Side-chain changes in a nanobody designed against an ArsR family regulator

The starting design was a 122-residue nanobody (VHH) modelled against a largely helical surface of an ArsR family transcriptional regulator from a Clostridiales bacterium. All structures and binding effects described here were predicted by computation, and none was measured.

Target sequence: MPSDLDVMSARLFKAFAHPVRVALLEALRSGPKCVCELVPLLDVEQPSASNHLSMLRSEGLIVGHKEGRRVIYRLTDDTVPRLLDAAHAFLEKRWQTEASIWRRDQRARTESRTPESDR

Starting nanobody: EVQLQASGGGFVQPGGSLRLSCAASGSNISKNGVGWFRQAPGKEREFVSAIVGFIRILSYYADSVKGRFTISRDNSKNTVYLQMNSLRAEDTATYYCAPALAPFNPDEYDYWGQGTQVTVSS

Co-folded model of the target and the binder:
Amino acid sequence: MPSDLDVMSARLFKAFAHPVRVALLEALRSGPKCVCELVPLLDVEQPSASNHLSMLRSEGLIVGHKEGRRVIYRLTDDTVPRLLDAAHAFLEKRWQTEASIWRRDQRARTESRTPESDR
Amino acid sequence: EVQLQASGGGFVQPGGSLRLSCAASGSNISKNGVGWFRQAPGKEREFVSAIVGFIRILSYYADSVKGRFTISRDNSKNTVYLQMNSLRAEDTATYYCAPALAPFNPDEYDYWGQGTQVTVSS
């Protein structure tokens, strides 16, 4: 049986599981922003951006503070960018690993294709 | 269909420099990452460098080239560059550019073009 921590961890990862939400978190690394600043950076529709911000806020990855007629969002704390950095470190290793596996696969396909190349 | 064209190879002495270009057509490289890969005769193709990201631009390098190679992107020319400095004999290879995610999607990317030859020899 998965533990309570496994359930909470899965919810956290689910909050990251959308390219727009990852991009919103990346945009907030440089400091607090309103949706008016985030929408042009991401080239997405404002209702879509607002929905994703709501999802990130509900899982505690960002916080919002009302300033006048707008909400200013920021990353909750430095653990959020550390999670993004860990993901990037993992991808960096995968590039080296997948390139090696891909190289073996590509070599086999190239040897097979050379005598049968009709493209 | 997306096409990436590598160019800028040549012959150079050890310690020399070259700049490779990867020109894209059919897609916008500002949102689509580009990677450089190389293959020497008799060896497997290996990762060299990648530039990815839109909001926060990130550059990655194989350990063997860190500190000597620099990847950059010029969105106005839809081109990625690989500046190669302090070249060594072991850098001799055919260099290819491809989508940065190509190694993760081998079934979706099955052609690499001709590449560009870099030869480092005294």

Residues are numbered sequentially along each chain, not by an antibody scheme. The target's Trp95 lay among binder residues from the framework (Phe47, Tyr60), CDR2 (Ala50, Val52) and CDR3 (Ala100, Pro103, Phe104). Further along that helix, target Trp102 met the binder's Pro106 and Trp112. Binder Ile55 rested on target Ala27, Leu41 and Leu42, while binder Lys31, Glu44, Arg56 and Lys66 formed salt bridges with target Asp43, Arg103, Glu26 and Glu92, respectively. This design served as the initial parent sequence.

The first variant, A100Y/F104S, altered CDR3, where Ala100 lay against target Trp95 and hydrogen-bonded to it through the backbone, and Phe104 covered target Arg94, Trp95 and Glu98. Predicted binding was weaker, and the variant could not be placed reliably on the target. Tyrosine may have crowded Trp95, or serine may have offered too little surface to replace the ring.

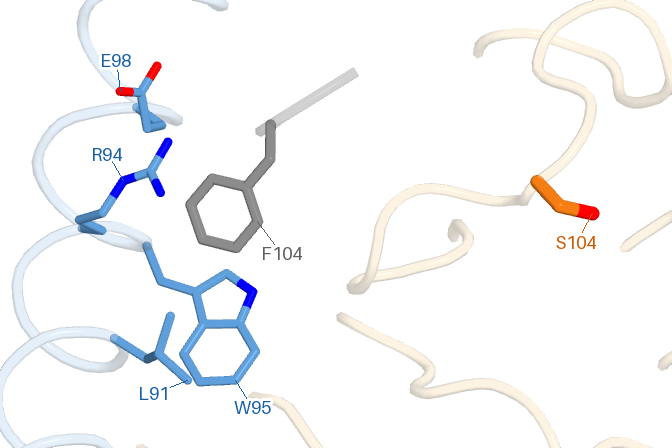
F104S overlaid on the parent pose near target Leu91, Arg94, Trp95 and Glu98, with the old side chain gray, the new one orange and target residues blue. Each close-up shows one of several predicted models, with close polar atoms joined by dashes; the discussion ignores those that don't recur across predictions.

P103G removed the CDR3 proline ring that sat against target Trp95 and Glu98. This mutation gave weaker predicted binding and no dependable pose. Proline restrains a backbone whereas glycine frees it, so the loop probably lost some of its shape along with its packing surface.

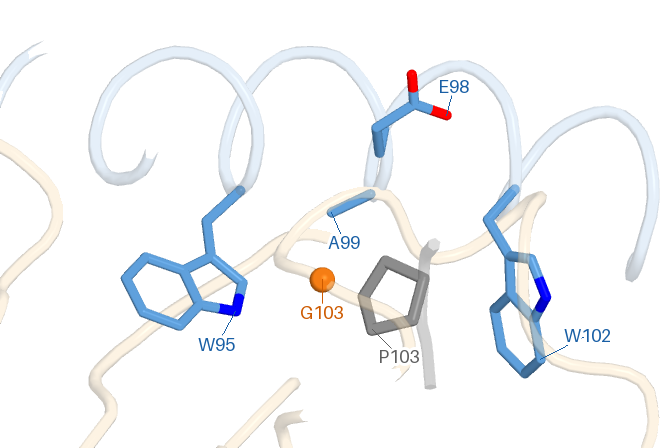
P103G overlaid on the parent pose, with target Trp95, Glu98, Ala99 and Trp102.

In CDR2, L58A shortened a leucine that leaned on target His88. The variant was predicted to bind more weakly, and its position on the target was uncertain. A methyl group was presumably too short to reach the histidine ring.

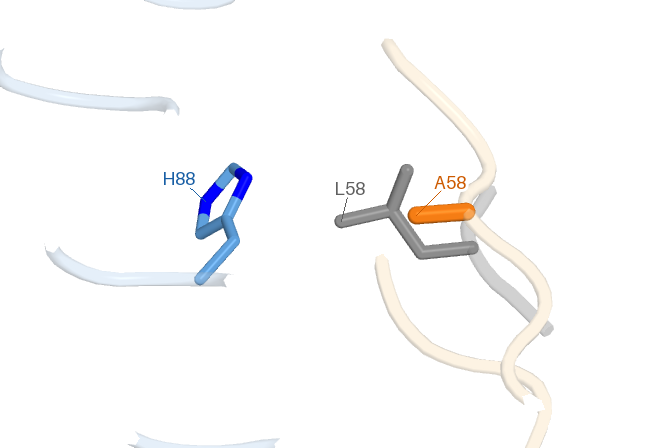
L58A beside target His88.

A102Q lengthened a CDR3 alanine that only grazed target Trp102. Weaker predicted binding followed, with no trustworthy model of the complex. So marginal a contact did not explain the result, although the loop may have had difficulty accommodating a longer, polar side chain.

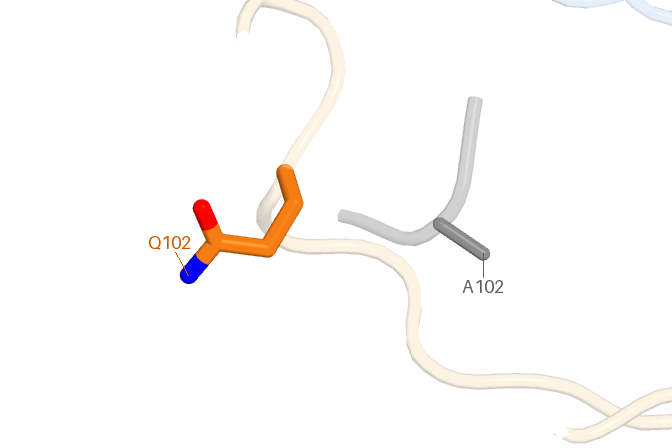
A102Q overlaid on the parent pose, with no target residue near enough to be drawn.

F54V/L58G/P106F changed Phe54, which brushed target Leu41 and Leu42, together with Leu58 on target His88 and Pro106 on target Trp102. Predicted binding was weaker than for the parent sequence, and no clear pose emerged. Loss of the leucine side chain was a plausible cause, given L58A, but the other mutations may have contributed.

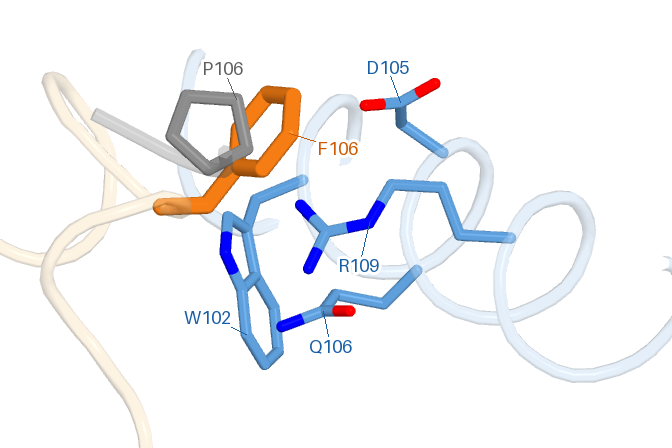
P106F with target Trp102, Asp105, Gln106 and Arg109.

L101W replaced a CDR3 leucine that had no consistent contact with the target. Predicted binding became stronger, and the variant took over as the parent sequence. Trp101 settled against target Leu91 and Trp95, while elsewhere the salt bridge from binder Lys31 to target Asp43 disappeared. The broad indole ring probably reached hydrophobic surface that leucine had left uncovered, extending the cluster around Trp95.

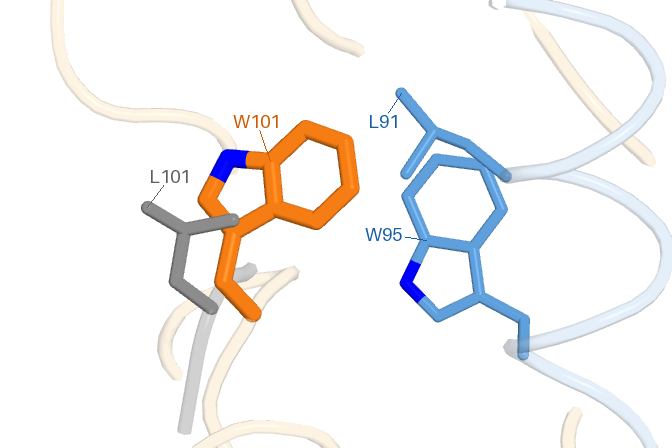
L101W with target Leu91 and Trp95.

On this background, F104D/Y109L exchanged Phe104, which now lay across target Leu91, Arg94, Trp95 and Glu98, and Tyr109, a CDR3 residue without a persistent contact. The pair made predicted binding much weaker and left the pose unresolved. Aspartate would remove aromatic packing and bring a negative charge close to Glu98, making it the likelier cause, although an effect of Y109L on the loop could not be excluded.

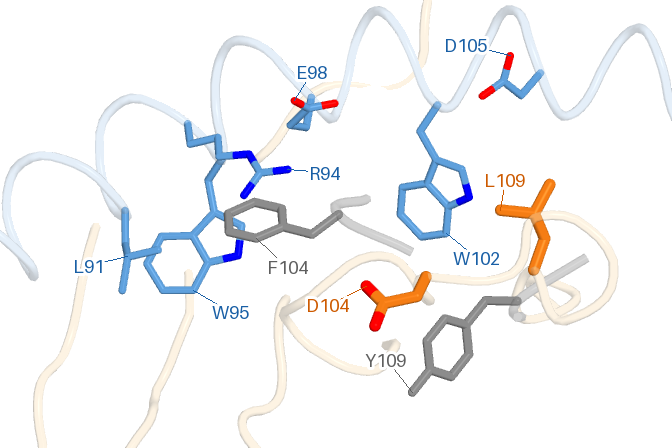
F104D/Y109L overlaid on the parent pose, with target Leu91, Arg94, Trp95, Glu98, Trp102 and Asp105.

W101L/P103A took away the tryptophan that met target Leu91 and Trp95 and the proline that now met target Glu98 and Trp102. Binding was predicted to be far weaker, and no reliable contacts could be assigned. The reversion presumably surrendered the earlier gain, and alanine may have loosened the loop as was proposed for glycine.

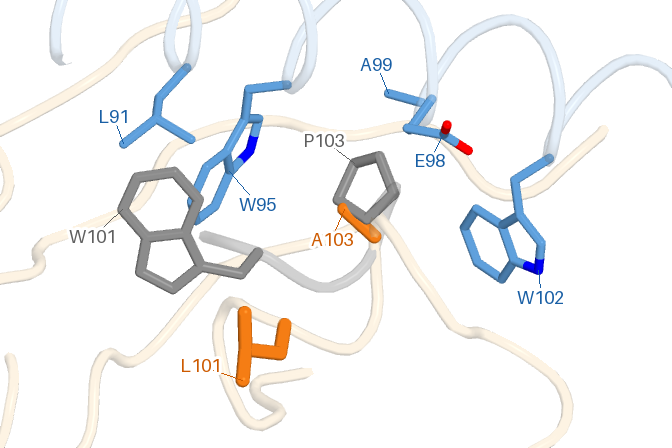
W101L/P103A with target Leu91, Trp95, Glu98, Ala99 and Trp102.

F54Y/A98V/P103Y enlarged Phe54, at the edge of target Leu41; Ala98, which had no regular target partner; and Pro103, against target Glu98 and Trp102. The result was much weaker predicted binding, without a credible pose. Every replacement of Pro103 had accompanied a loss, suggesting that its compact, rigid ring suited this site, though its share here was not isolated.

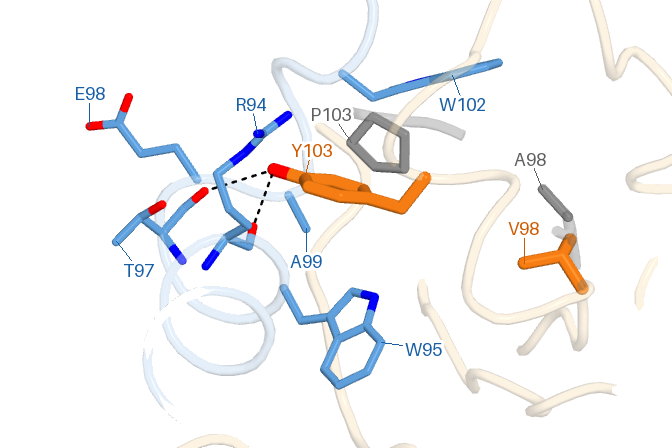
P103Y and A98V with target Arg94, Trp95, Thr97, Glu98, Ala99 and Trp102.

L58Y/D107L combined a mutation of the leucine on target His88 with one of a CDR3 aspartate that made no lasting contact. This variant showed stronger predicted binding, and both mutations were carried forward. Tyr58 kept the His88 contact, and also packed against target Glu26 and hydrogen-bonded to it, whereas Leu107 found no steady partner. The contacts pointed to tyrosine, whose ring and hydroxyl can serve both neighbours, but it was not tested alone.

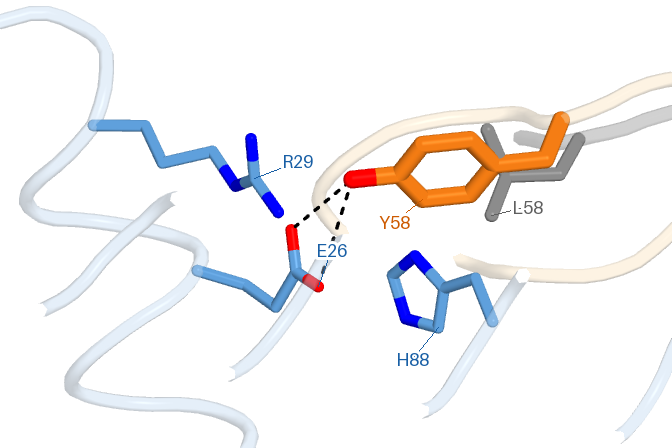
L58Y with target Glu26, Arg29 and His88.

K31R/R56N/Y109D involved all three CDRs. In the parent sequence, Lys31 again paired with target Asp43, and Tyr109 lightly touched target Trp102. Arg56 lay against target Glu26 and Arg29, forming a salt bridge with the former while close to the positive charge of the latter. Predicted binding was stronger, so this variant became the parent sequence. Asn56 hydrogen-bonded to both the backbone and side chain of Glu26, while Arg31 only skimmed target Leu41 and Asp43, as Asp109 did target Arg109. A neutral amide may have satisfied Glu26 without repelling Arg29, although the gain could be assigned only to the combination.

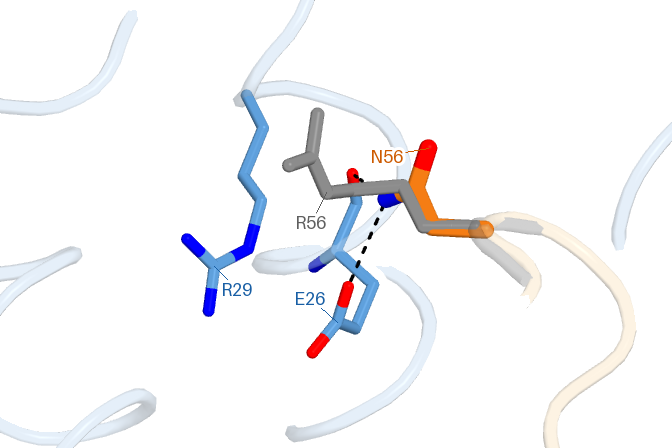
R56N with target Glu26 and Arg29.

F54L put an aliphatic side chain in place of the CDR2 ring that just reached target Leu41. Predicted binding was essentially unchanged, and the parent sequence was kept. Leu54 touched Leu41 just as lightly, suggesting that this peripheral position did not need an aromatic ring. A salt bridge appeared between binder Arg31 and target Asp43 without evident net benefit.

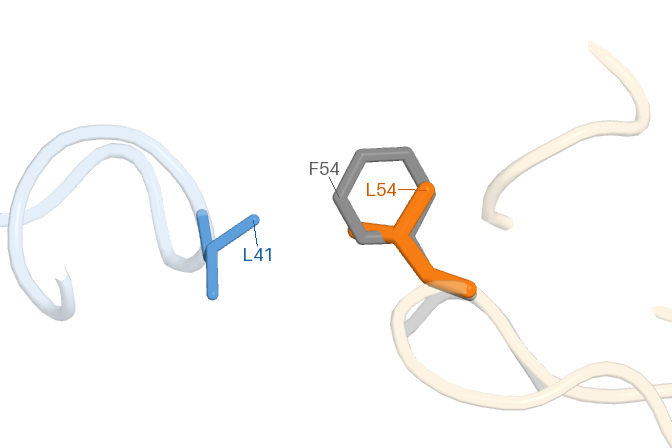
F54L beside target Leu41.

Y58F/E108A removed the hydroxyl of Tyr58, by then hydrogen-bonded to target Glu26 and Arg29, and trimmed Glu108, a CDR3 residue with no stable target contact. Together they led to weaker predicted binding. Phe58 still rested on target Glu26 and His88, but the hydrogen bonds were gone, and a salt bridge gained between binder Glu44 and target Arg103 did not compensate. This supported a role for the hydroxyl, with the reservation that E108A could have acted indirectly.

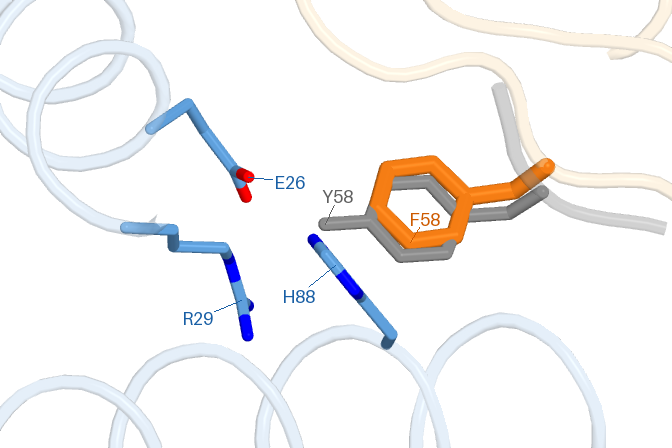
Y58F with target Glu26, Arg29 and His88.

P106D introduced a carboxylate at the CDR3 proline that had come to lie against target Asp105. Binding was predicted to stay about the same, and the mutation was not adopted. The nanobody shifted on the target, leaving Asp106 in glancing contact with target Trp102. The movement may have kept the two acidic side chains apart, and this proline appeared more replaceable than Pro103.

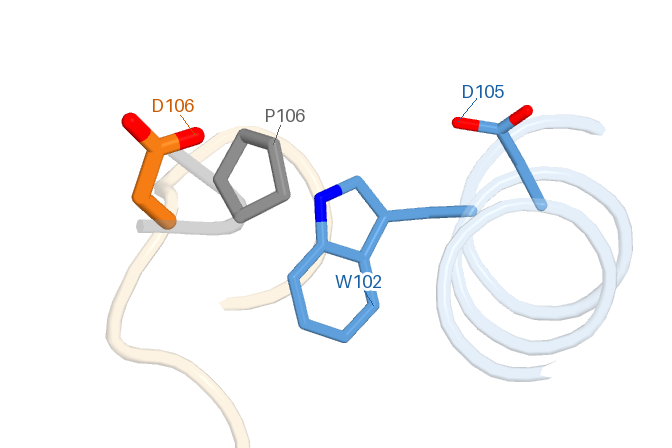
P106D with target Trp102 and Asp105.

A100I/F104Y enlarged Ala100, whose backbone hydrogen-bonded to target Trp95, and added a hydroxyl to Phe104, which spanned target Leu91, Arg94, Trp95 and Glu98. Predicted binding came out weaker. Ile100 pressed against Trp95 without the hydrogen bond, and Tyr104 left the original patch for target Trp102. Added bulk at either position may have disturbed the close fit of CDR3 around Trp95.

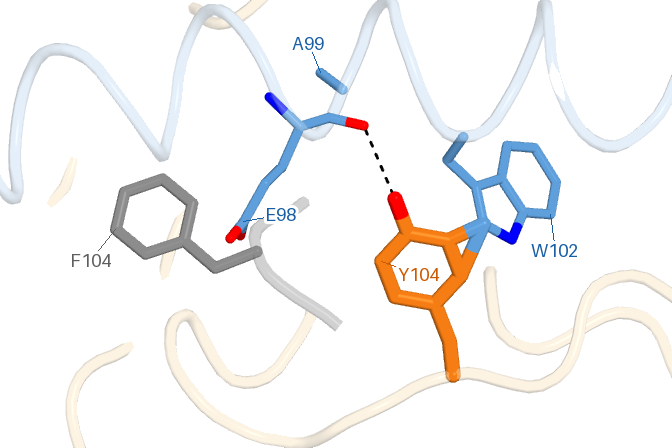
F104Y with target Glu98, Ala99 and Trp102, the parent binder overlaid on the variant's pose.

The best design overall was the parent sequence carrying K31R/R56N/L58Y/L101W/D107L/Y109D. Its predicted binding was much stronger than that of the starting design, and its interface was modelled with confidence.

Final nanobody: EVQLQASGGGFVQPGGSLRLSCAASGSNISRNGVGWFRQAPGKEREFVSAIVGFINIYSYYADSVKGRFTISRDNSKNTVYLQMNSLRAEDTATYYCAPAWAPFNPLEDDYWGQGTQVTVSS

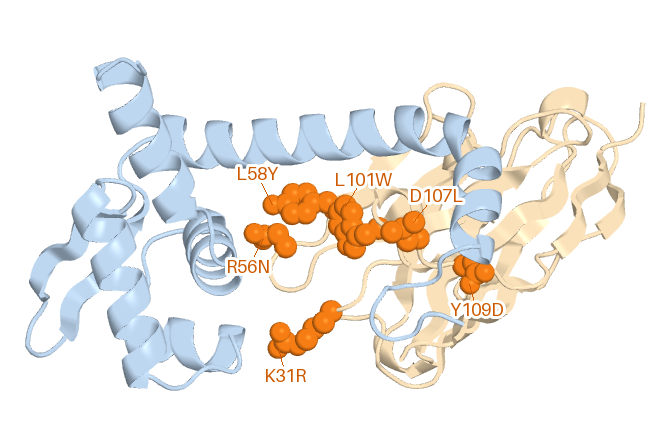
The whole final complex, with the target pale blue, the binder pale orange and side chains that differ from the start shown as orange spheres.

Taken together, the predictions favored a binder that enclosed target Trp95 and its neighbours in closely fitting hydrophobic side chains. In CDR3 this meant tryptophan at 101, the one gain traced to a single mutation, with phenylalanine at 104, proline at 103 and small residues at 100 and 102. Binder Phe47, Ala50, Val52 and Tyr60 completed the enclosure, and Phe37, Arg45 and Trp112 covered target Trp102, although none of these was varied. Facing the opposite charges of target Glu26 and Arg29, the predictions favored neutral hydrogen-bonding groups: asparagine at binder position 56 and tyrosine at 58, whose ring also reached target His88.

Binder positions 54 and 106 tolerated leucine and aspartate, respectively, and peripheral salt bridges were a poor guide to predicted binding. The changes to avoid, several judged only in combination, were shortening residue 58 or removing its hydroxyl, enlarging Ala100 or Ala102, replacing Pro103, and introducing polar or charged groups at 104.